Designing an antibody against a VbhA antitoxin domain

The binder covers a mostly helical surface of a VbhA domain-containing antitoxin protein from Polyangiaceae, along with a short strand near the target's C-terminus. A structure prediction model produced every structure and outcome here; nothing was measured.

Target sequence: MRSKTETVAGLRRMLNEMLAARERGESAPRLSRTQGYMDGYMRALLDSGQVTRQELLEIVAVERARVSGPATAEIHPASLSA

Starting antibody Fv, the first lead: VH: QVQLQESGPGLVKPSETLSLTCTVSGGSISSKKYFYGWIRQPPGKGLEWIGSILLTRVLLYNPSLKSRVTISVDTSKNQFSLKMNSMTAADTAVYYCAREYLDPSKDSPNLNGDDGIYWGQGTLVTVSS VL: QSALTQPPSVSGAPGQRVAISCTGSSANPFFDFIVHWYQQLPRTAPKLLIYGDNKRPSGVPDRFSGSQSGTSASLVITGLQPEDEADYFCQSLNLLFLQYVFGTGTKVTVL

This is the structural model for those sequences.
Amino acid sequence: MRSKTETVAGLRRMLNEMLAARERGESAPRLSRTQGYMDGYMRALLDSGQVTRQELLEIVAVERARVSGPATAEIHPASLSA
Amino acid sequence: QVQLQESGPGLVKPSETLSLTCTVSGGSISSKKYFYGWIRQPPGKGLEWIGSILLTRVLLYNPSLKSRVTISVDTSKNQFSLKMNSMTAADTAVYYCAREYLDPSKDSPNLNGDDGIYWGQGTLVTVSS
Amino acid sequence: QSALTQPPSVSGAPGQRVAISCTGSSANPFFDFIVHWYQQLPRTAPKLLIYGDNKRPSGVPDRFSGSQSGTSASLVITGLQPEDEADYFCQSLNLLFLQYVFGTGTKVTVL
């Protein structure tokens, strides 16, 4: 029986691999097949309650940022302490 | 009650950069509960997502626009901004800033637009040819 | 960008029932099927009409309802009124890419 930590780690790895393949321009048929597999896997995890929708959104956001990066984000704090 | 208000120029020349700001009142822009983003609607046409900021300061962009779009956040002013370079006539549209609640399991949507996408009033940007 | 497919227009006489479909495409199969519906009056921002599959915000008449079946969703307006003449959009989220997916829009005409 896999723990939630192991399940989430597996999901992150598969997302990272799929998103990296998309970034590299993998062929459309292979990319579409991989995306379909990921959609089914994510839906099964949601339906079984193994992850919440919010947890899934956060996981996807992190893995997208790792692959594509927020190249242009700027955050301006309220003030700068010395 | 949260309010979102767009501000910026209504007219932009071709090839120049659009710069819009959304001011958020009645709530903190740093909240983990919400996406904050930009959506546009060309006259007589459908809605197009431009990009959004997520709870971990991760910015996501529509892939077809990513090369032209910058979203920035100023938490001290409770504002977020859009810059879109290389504007053309095809970019003429009403631009909306928006907030979406992340947890749709909340069972009371009667909170005056808290659920789903809560929209600013929109600002028309015209790109003169 | 992917879009959810809606009929371009529907019409009905006052008191009648109209329904608006919202369907995914093979190019965008990854949305979570939590569908929101928005009403857009001329020159105004869209307003939330149905949240989730069938929840109504305070102030939305009970003649508006939502439903989902398989890969599609529907907005139903019973007892059609002249003030219901507007554009209606569905919206979902693509979970794989965190992309908002909007419907193509439906104009409702009251005859």
């Amino acid at each position: 029986m896999r723990s939630k930590t192991e399940t989430v780690a597996g999901l992150r790895r598969m997302l990272n691999e799929m998103l990296a393949a998309r970034e590299r321009g993998e062929s459309a048929p292979r990319l579409s097949r991989t995306q379909g597999y990921m959609d089914g896997y994510m839906r099964a995890l949601l339906d079984s309650g193994q992850v919440t929708r919010q947890e899934l959104l956060e996981i996807v956001a992190v893995e997208r940022a790792r692959v594509s990066g927020p190249a242009t984000a700027e955050i301006h704090p309220a003030s700068l302490s010395a | 009650q949260v309010q979102l208000q767009e501000s910026g120029p209504g007219l932009v020349k071709p090839s120049e950069t659009l710069s819009l700001t959304c001011t958020v009142s009645g709530g903190s822009i740093s909240s983990k509960k919400y996406f904050y983003g930009w959506i546009r609607q060309p006259p007589g046409k459908g809605l197009e997502w431009i990009g959004s900021i997520l709870l971990t300061r991760v910015l996501l962009y529509n892939p077809s626009l990513k090369s032209r779009v910058t979203i920035s956040v100023d938490t001290s002013k409770n504002q977020f901004s859009l810059k879109m370079n290389s504007m053309t006539a095809a970019d003429t549209a009403v631009y909306y800033c928006a907030r979406e609640y992340l947890d749709p399991s909340k069972d009371s949507p009667n909170l005056n637009g808290d659920d789903g996408i809560y929209w600013g009033q929109g600002t028309l940007v015209t790109v003169s040819s | 960008q992917s879009a959810l497919t809606q009929p371009p227009s529907v019409s009905g006489a006052p008191g009648q029932r109209v329904a608006i479909s919202c369907t995914g495409s093979s190019a965008n199969p990854f949305f979570d099927f939590i569908v929101h519906w928005y009403q857009q009056l001329p020159r105004t921002a869209p307003k939330l009409l149905i949240y989730g599959d069938n929840k109504r915000p305070s102030g939305v008449p009970d003649r508006f309802s939502g439903s989902q079946s398989g890969t599609s969703a529907s907005l139903v307006i019973t007892g059609l009124q002249p003030e219901d003449e507007a554009d209606y959009f569905c919206q979902s989220l693509n979970l794989l890419f965190l992309q908002y997916v909007f419907g193509t829009g439906t104009k409702v005409t009251v005859l």

Numbering runs sequentially along each chain. Binder residues are marked heavy-chain or light-chain; all others belong to the target.

1. Heavy-chain Leu102, in CDR-H3, makes a backbone hydrogen bond to the target's Arg53. Could L102I weaken the interaction? Prediction: Unlikely; it should stay similar, so the lead stands. Isoleucine keeps the bond and packs on Gln54 and Leu57. A backbone bond plausibly tolerates such a similar side chain.

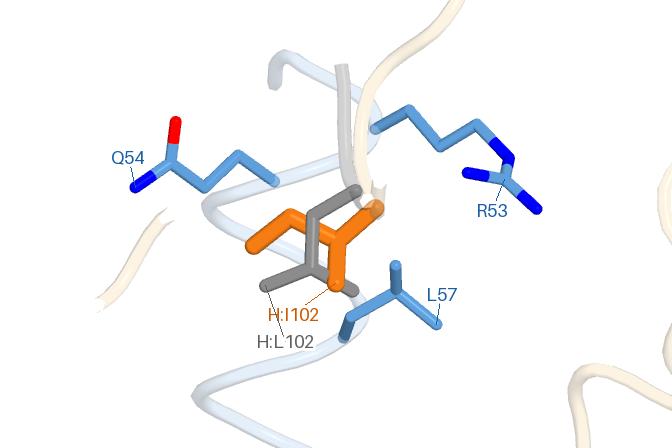
Heavy-chain L102I near target Arg53, Gln54 and Leu57, with the old side chain gray, the new one orange and target residues blue. Each close-up shows one of several predicted models, with close polar atoms joined by dashes; a bond that most other predictions lack is treated as absent in the text.

2. Heavy-chain Pro104 rests on target Arg53, and light-chain Leu95, in CDR-L3, on Leu56 and Leu57. Is heavy-chain P104Q + light-chain L95M positive, negative or null for affinity? Prediction: Null, most likely; neither edit is kept. Glutamine finds no steady contact, while methionine covers the same two leucines, probably preserving the hydrophobic fit.

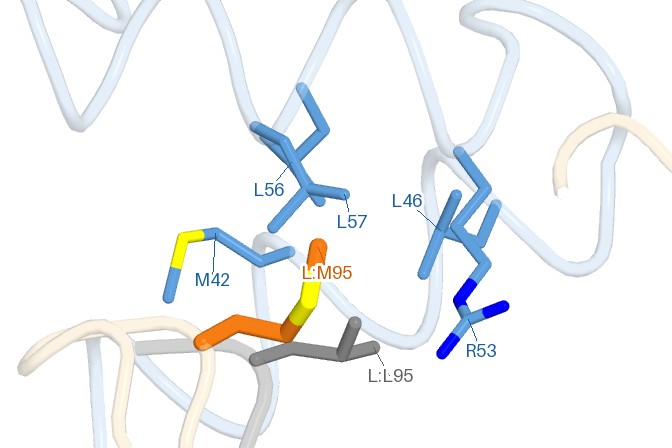
Light-chain L95M with target Met42, Leu46, Arg53, Leu56 and Leu57.

3. Light-chain Leu96 packs against target Met18, Gln35 and Met42. Does L96V reduce binding? Prediction: Yes, it likely does, and the edit is dropped. The model cannot place the binder with confidence. Valine may be too short to reach the two methionines.

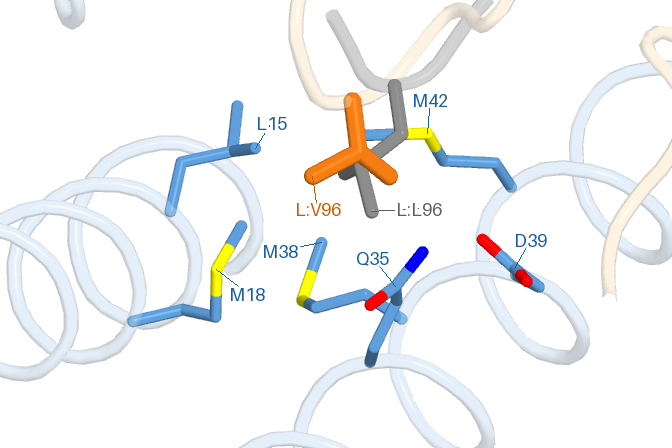
Light-chain L96V with target Leu15, Met18, Gln35, Met38, Asp39 and Met42.

4. Heavy-chain Pro104 touches target Arg53; light-chain Phe97 lies against Met18, Leu19, Arg22 and Gln35. Would heavy-chain P104W + light-chain F97Q be preferred over the current lead? Prediction: No; neither should bind better, so the lead stays. Tryptophan packs on Leu46 and Arg53 and forms a backbone bond with Arg53, while glutamine only grazes Arg22, Gln35 and Arg64. Gains and losses may cancel.

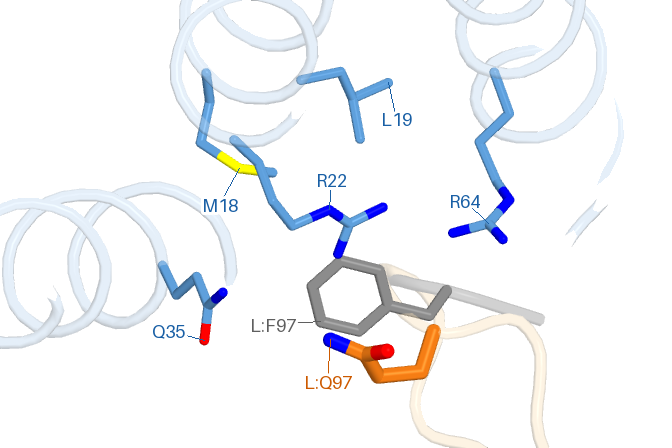
Light-chain F97Q with target Met18, Leu19, Arg22, Gln35 and Arg64.

5. Light-chain Leu93 brushes target Arg53 and Leu57, and light-chain Phe97 covers the patch around Met18 and Arg22. Could you say whether L93Y + F97L is favourable for binding? Prediction: No, probably unfavourable; both are discarded. No reliable pose emerges. Tyrosine might crowd the loop, but the two effects cannot be separated.

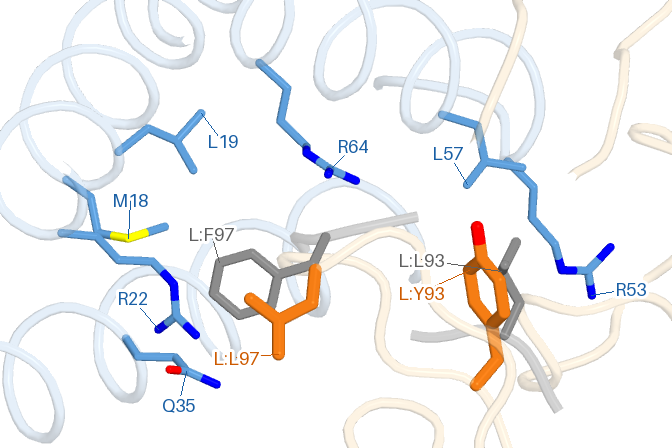
Light-chain L93Y + F97L with target Met18, Leu19, Arg22, Gln35, Arg53, Leu57 and Arg64.

6. Light-chain Leu95 contacts target Leu56 and Leu57, and light-chain Leu96 contacts Met18, Gln35 and Met42. Which way does L95W + L96F shift affinity? Prediction: Downward; affinity likely drops, and the lead stands. The binder's placement becomes uncertain. Two adjacent aromatics may overfill space that suits leucines.

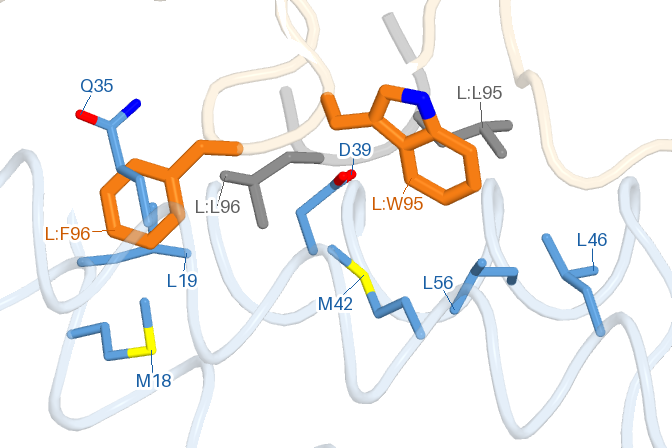
Light-chain L95W + L96F with target Met18, Leu19, Gln35, Asp39, Met42, Leu46 and Leu56.

7. Light-chain Phe30, in CDR-L1, lies on target Gln35, Gly36 and Asp39. Could F30G weaken the interaction? Prediction: Unlikely; it should stay similar, and the edit is not adopted. Glycine scarcely reaches Asp39, but light-chain Phe31 gains packing on Asp39 and Met42, perhaps making up for the missing ring.

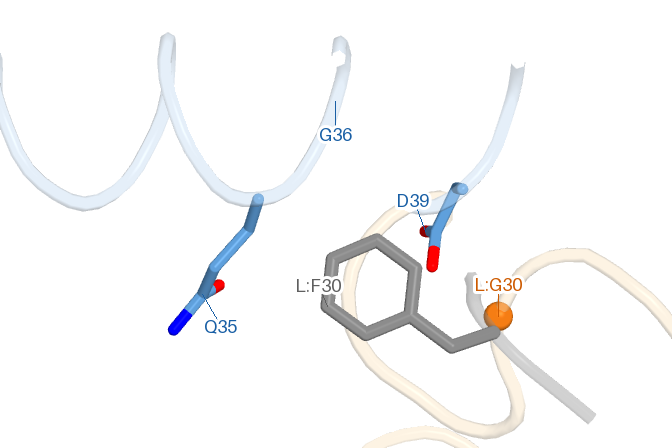
Light-chain F30G with target Gln35, Gly36 and Asp39.

8. Light-chain Leu93 has only glancing contact with target Arg53 and Leu57. How does L93V rate for affinity: positive, negative or null? Prediction: Negative, most likely; leucine stays. The model settles on no trustworthy pose. Such faint contacts do not explain this; leucine may support the shape of CDR-L3.

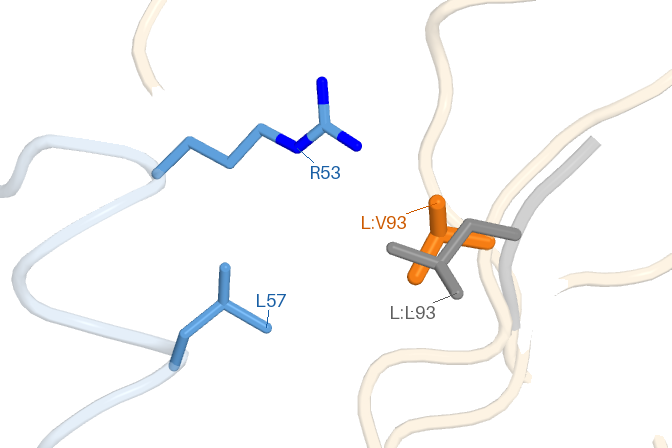
Light-chain L93V with target Arg53 and Leu57.

9. Heavy-chain Ile53, in CDR-H2, grazes target Ile75, and light-chain Gln99 has no stable contact. Does heavy-chain I53W + light-chain Q99E reduce binding? Prediction: No, binding should hold; the lead is unchanged. The pose shifts, and glutamate forms salt bridges with Arg22 and Arg64. Tryptophan makes no lasting contact, and lost contacts with Ile75 and Arg53 may offset the charge pairing.

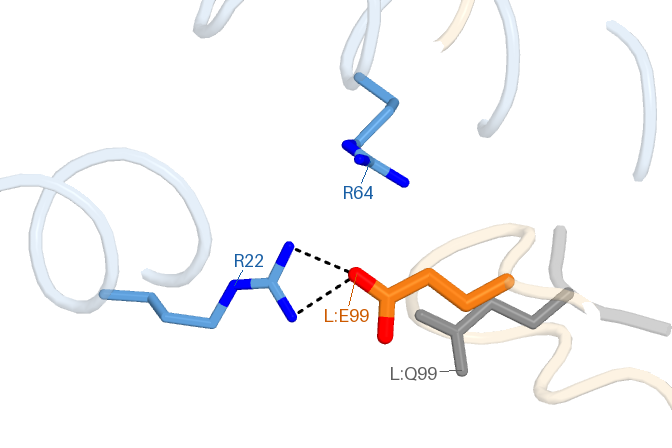
Light-chain Q99E with target Arg22 and Arg64.

10. Light-chain Leu95 sits on target Leu56 and Leu57, and light-chain Leu98 on Leu57, Val60 and Ala61. Would L95V + L98E be preferred for engaging the target? Prediction: No, the current lead should bind better and is retained. The variant has no dependable pose. A shorter side chain, a charge against nonpolar surface, or both could be responsible.

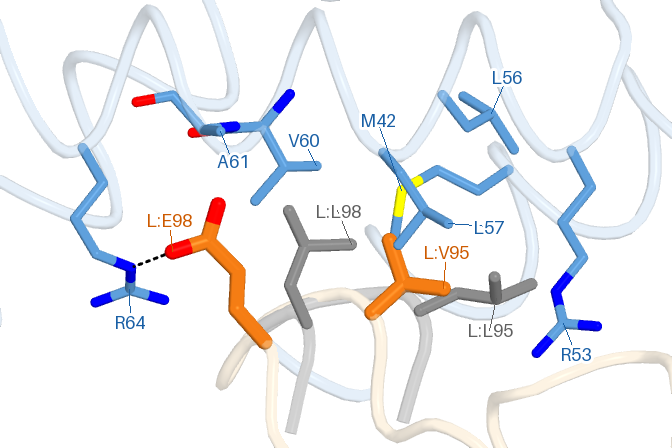
Light-chain L95V + L98E with target Met42, Arg53, Leu56, Leu57, Val60, Ala61 and Arg64.

11. Heavy-chain Leu59, in CDR-H2, touches target Ala73; light-chain Phe97 packs on Met18, Leu19, Arg22 and Gln35. Is heavy-chain L59R + light-chain F97E a favourable change for binding? Prediction: Yes, likely favourable; this becomes the current lead. In a shifted pose, glutamate bridges Arg22 and Arg64. The new arginine packs on His76 and pairs backbone to backbone with Glu74, as heavy-chain Arg57 now does with His76. Charge matching and strand pairing may both help, though neither edit is tested alone.

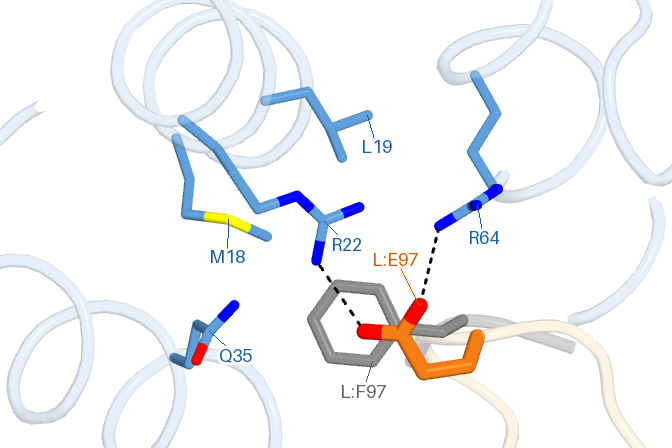
Light-chain F97E with target Met18, Leu19, Arg22, Gln35 and Arg64.

12. Light-chain Leu93 now packs on target Leu57. In which direction does L93G move affinity? Prediction: Downward, most likely; the edit is set aside. Glycine loses that contact, and hydrogen bonds vanish from heavy-chain Leu102 and Asp103 to Arg53 and from light-chain Leu96 to Arg64. As with valine, this suggests that leucine braces the surrounding loops.

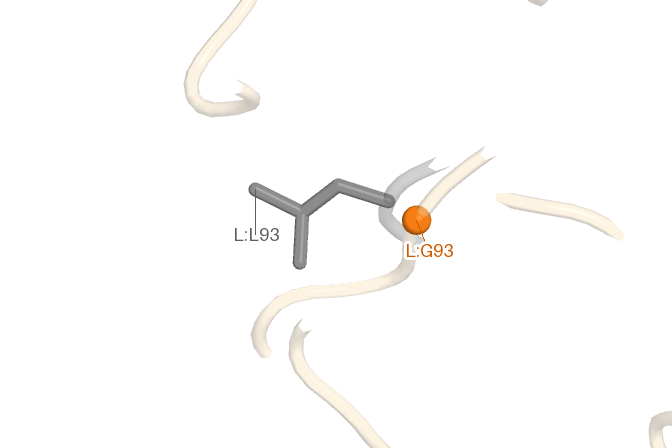
Light-chain L93G, with the old binder laid onto the new pose and no target residue near enough to draw.

13. Heavy-chain Leu55 has no steady contact, while heavy-chain Asp103 packs on target Thr52 and Arg53 and hydrogen-bonds to the Arg53 backbone. Could L55A + D103L weaken the interaction? Prediction: Yes, it likely does; the lead stands. Alanine just brushes Gln54, and leucine just brushes Arg53. Leucine's side chain cannot replace the aspartate's hydrogen bond, a plausible but unisolated cause.

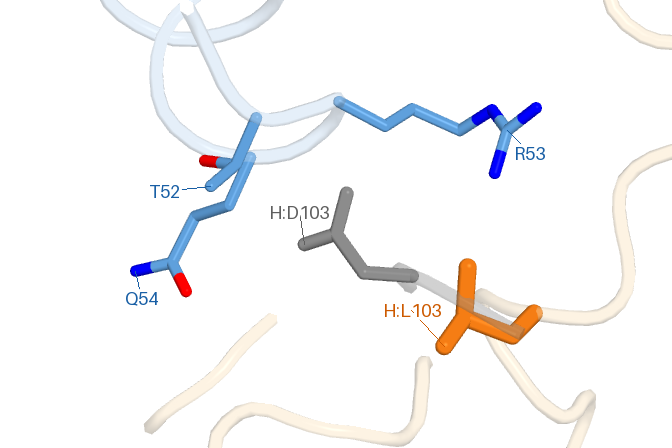
Heavy-chain D103L with target Thr52, Arg53 and Gln54.

14. In CDR-H1, heavy-chain Lys32 skims target Gln54, and heavy-chain Lys33 makes no lasting contact. Is K32G + K33N positive, negative or null for affinity? Prediction: Positive, most likely; both edits join the lead. Glycine has no steady partner, asparagine packs on Gln54, and light-chain Ile34 gains contact with Arg53. Removing two long, positive side chains may ease the approach to the surface around Arg53.

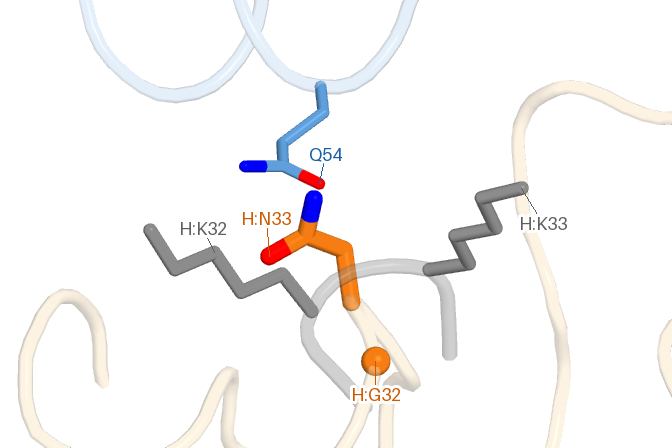
Heavy-chain K32G + K33N with target Gln54.

15. Heavy-chain Asn33 rests on target Gln54, and light-chain Phe33 on Arg43. Does heavy-chain N33H + light-chain F33D reduce binding? Prediction: No, binding is expected to hold; neither edit is carried forward. Histidine packs on and hydrogen-bonds to Gln54, but aspartate lands near the like-charged Asp47. Repulsion may cancel any gain.

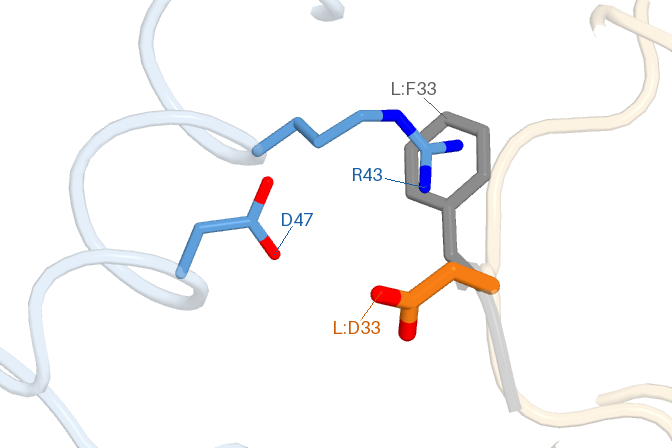
Light-chain F33D with target Arg43 and Asp47.

16. Light-chain Leu95 packs on target Leu56 and Leu57. Would the L95I variant be preferred over the current lead? Prediction: Yes, it should bind better, and it becomes the lead. Isoleucine touches the same leucines, and light-chain Leu93 packs on Leu57 again. The contacts change little, so a snugger fit is only an inference.

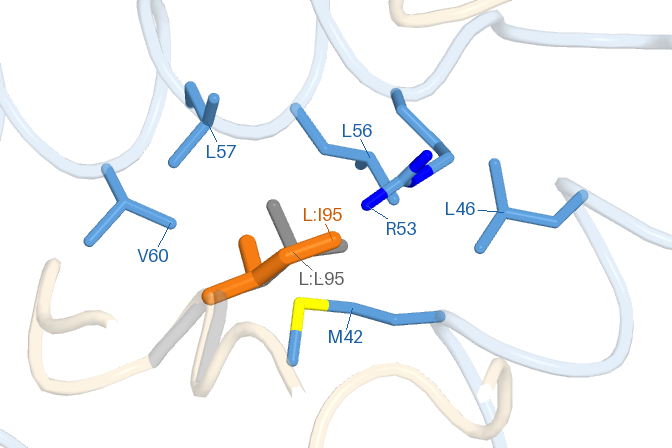
Light-chain L95I with target Met42, Leu46, Arg53, Leu56, Leu57 and Val60.

The best design carries heavy-chain K32G + K33N + L59R and light-chain L95I + F97E. It is predicted to bind far better than the start, with moderate confidence in the modelled interface.

Final sequence: VH: QVQLQESGPGLVKPSETLSLTCTVSGGSISSGNYFYGWIRQPPGKGLEWIGSILLTRVRLYNPSLKSRVTISVDTSKNQFSLKMNSMTAADTAVYYCAREYLDPSKDSPNLNGDDGIYWGQGTLVTVSS VL: QSALTQPPSVSGAPGQRVAISCTGSSANPFFDFIVHWYQQLPRTAPKLLIYGDNKRPSGVPDRFSGSQSGTSASLVITGLQPEDEADYFCQSLNILELQYVFGTGTKVTVL

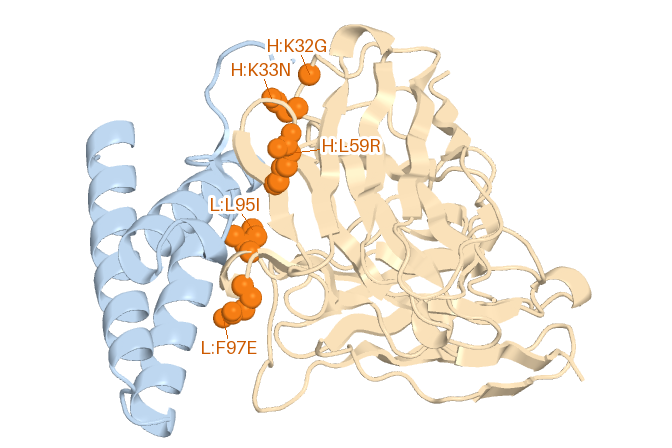
The final complex, with the target pale blue, the binder pale orange and side chains that differ from the start as orange spheres.

The predictions favor a hydrophobic CDR-L3 bordered by matched charges. Light-chain Ile95 covers target Leu56 and Leu57, light-chain Leu96 meets Met18 and Gln35, and light-chain Leu98 lies on Val60 and Ala61. Light-chain Leu93 seems to support them, while light-chain Glu97 pairs with Arg22 and Arg64.

Around target Arg53, the modelled interface uses acids: salt bridges from heavy-chain Glu100 and light-chain Asp32, and backbone recognition by heavy-chain Asp103. Target Gln54 suits a neutral polar partner such as heavy-chain Asn33, and heavy-chain Arg57 and Arg59 pair with the backbone of the Glu74–His76 strand.

The predictions argue against shrinking light-chain Leu93 or Leu96. More tentatively, since these edits come in pairs, they discourage aromatics at light-chain 93, 95 and 96, a charge at light-chain 98, a nonpolar residue at heavy-chain 103, and an acid beside target Asp47.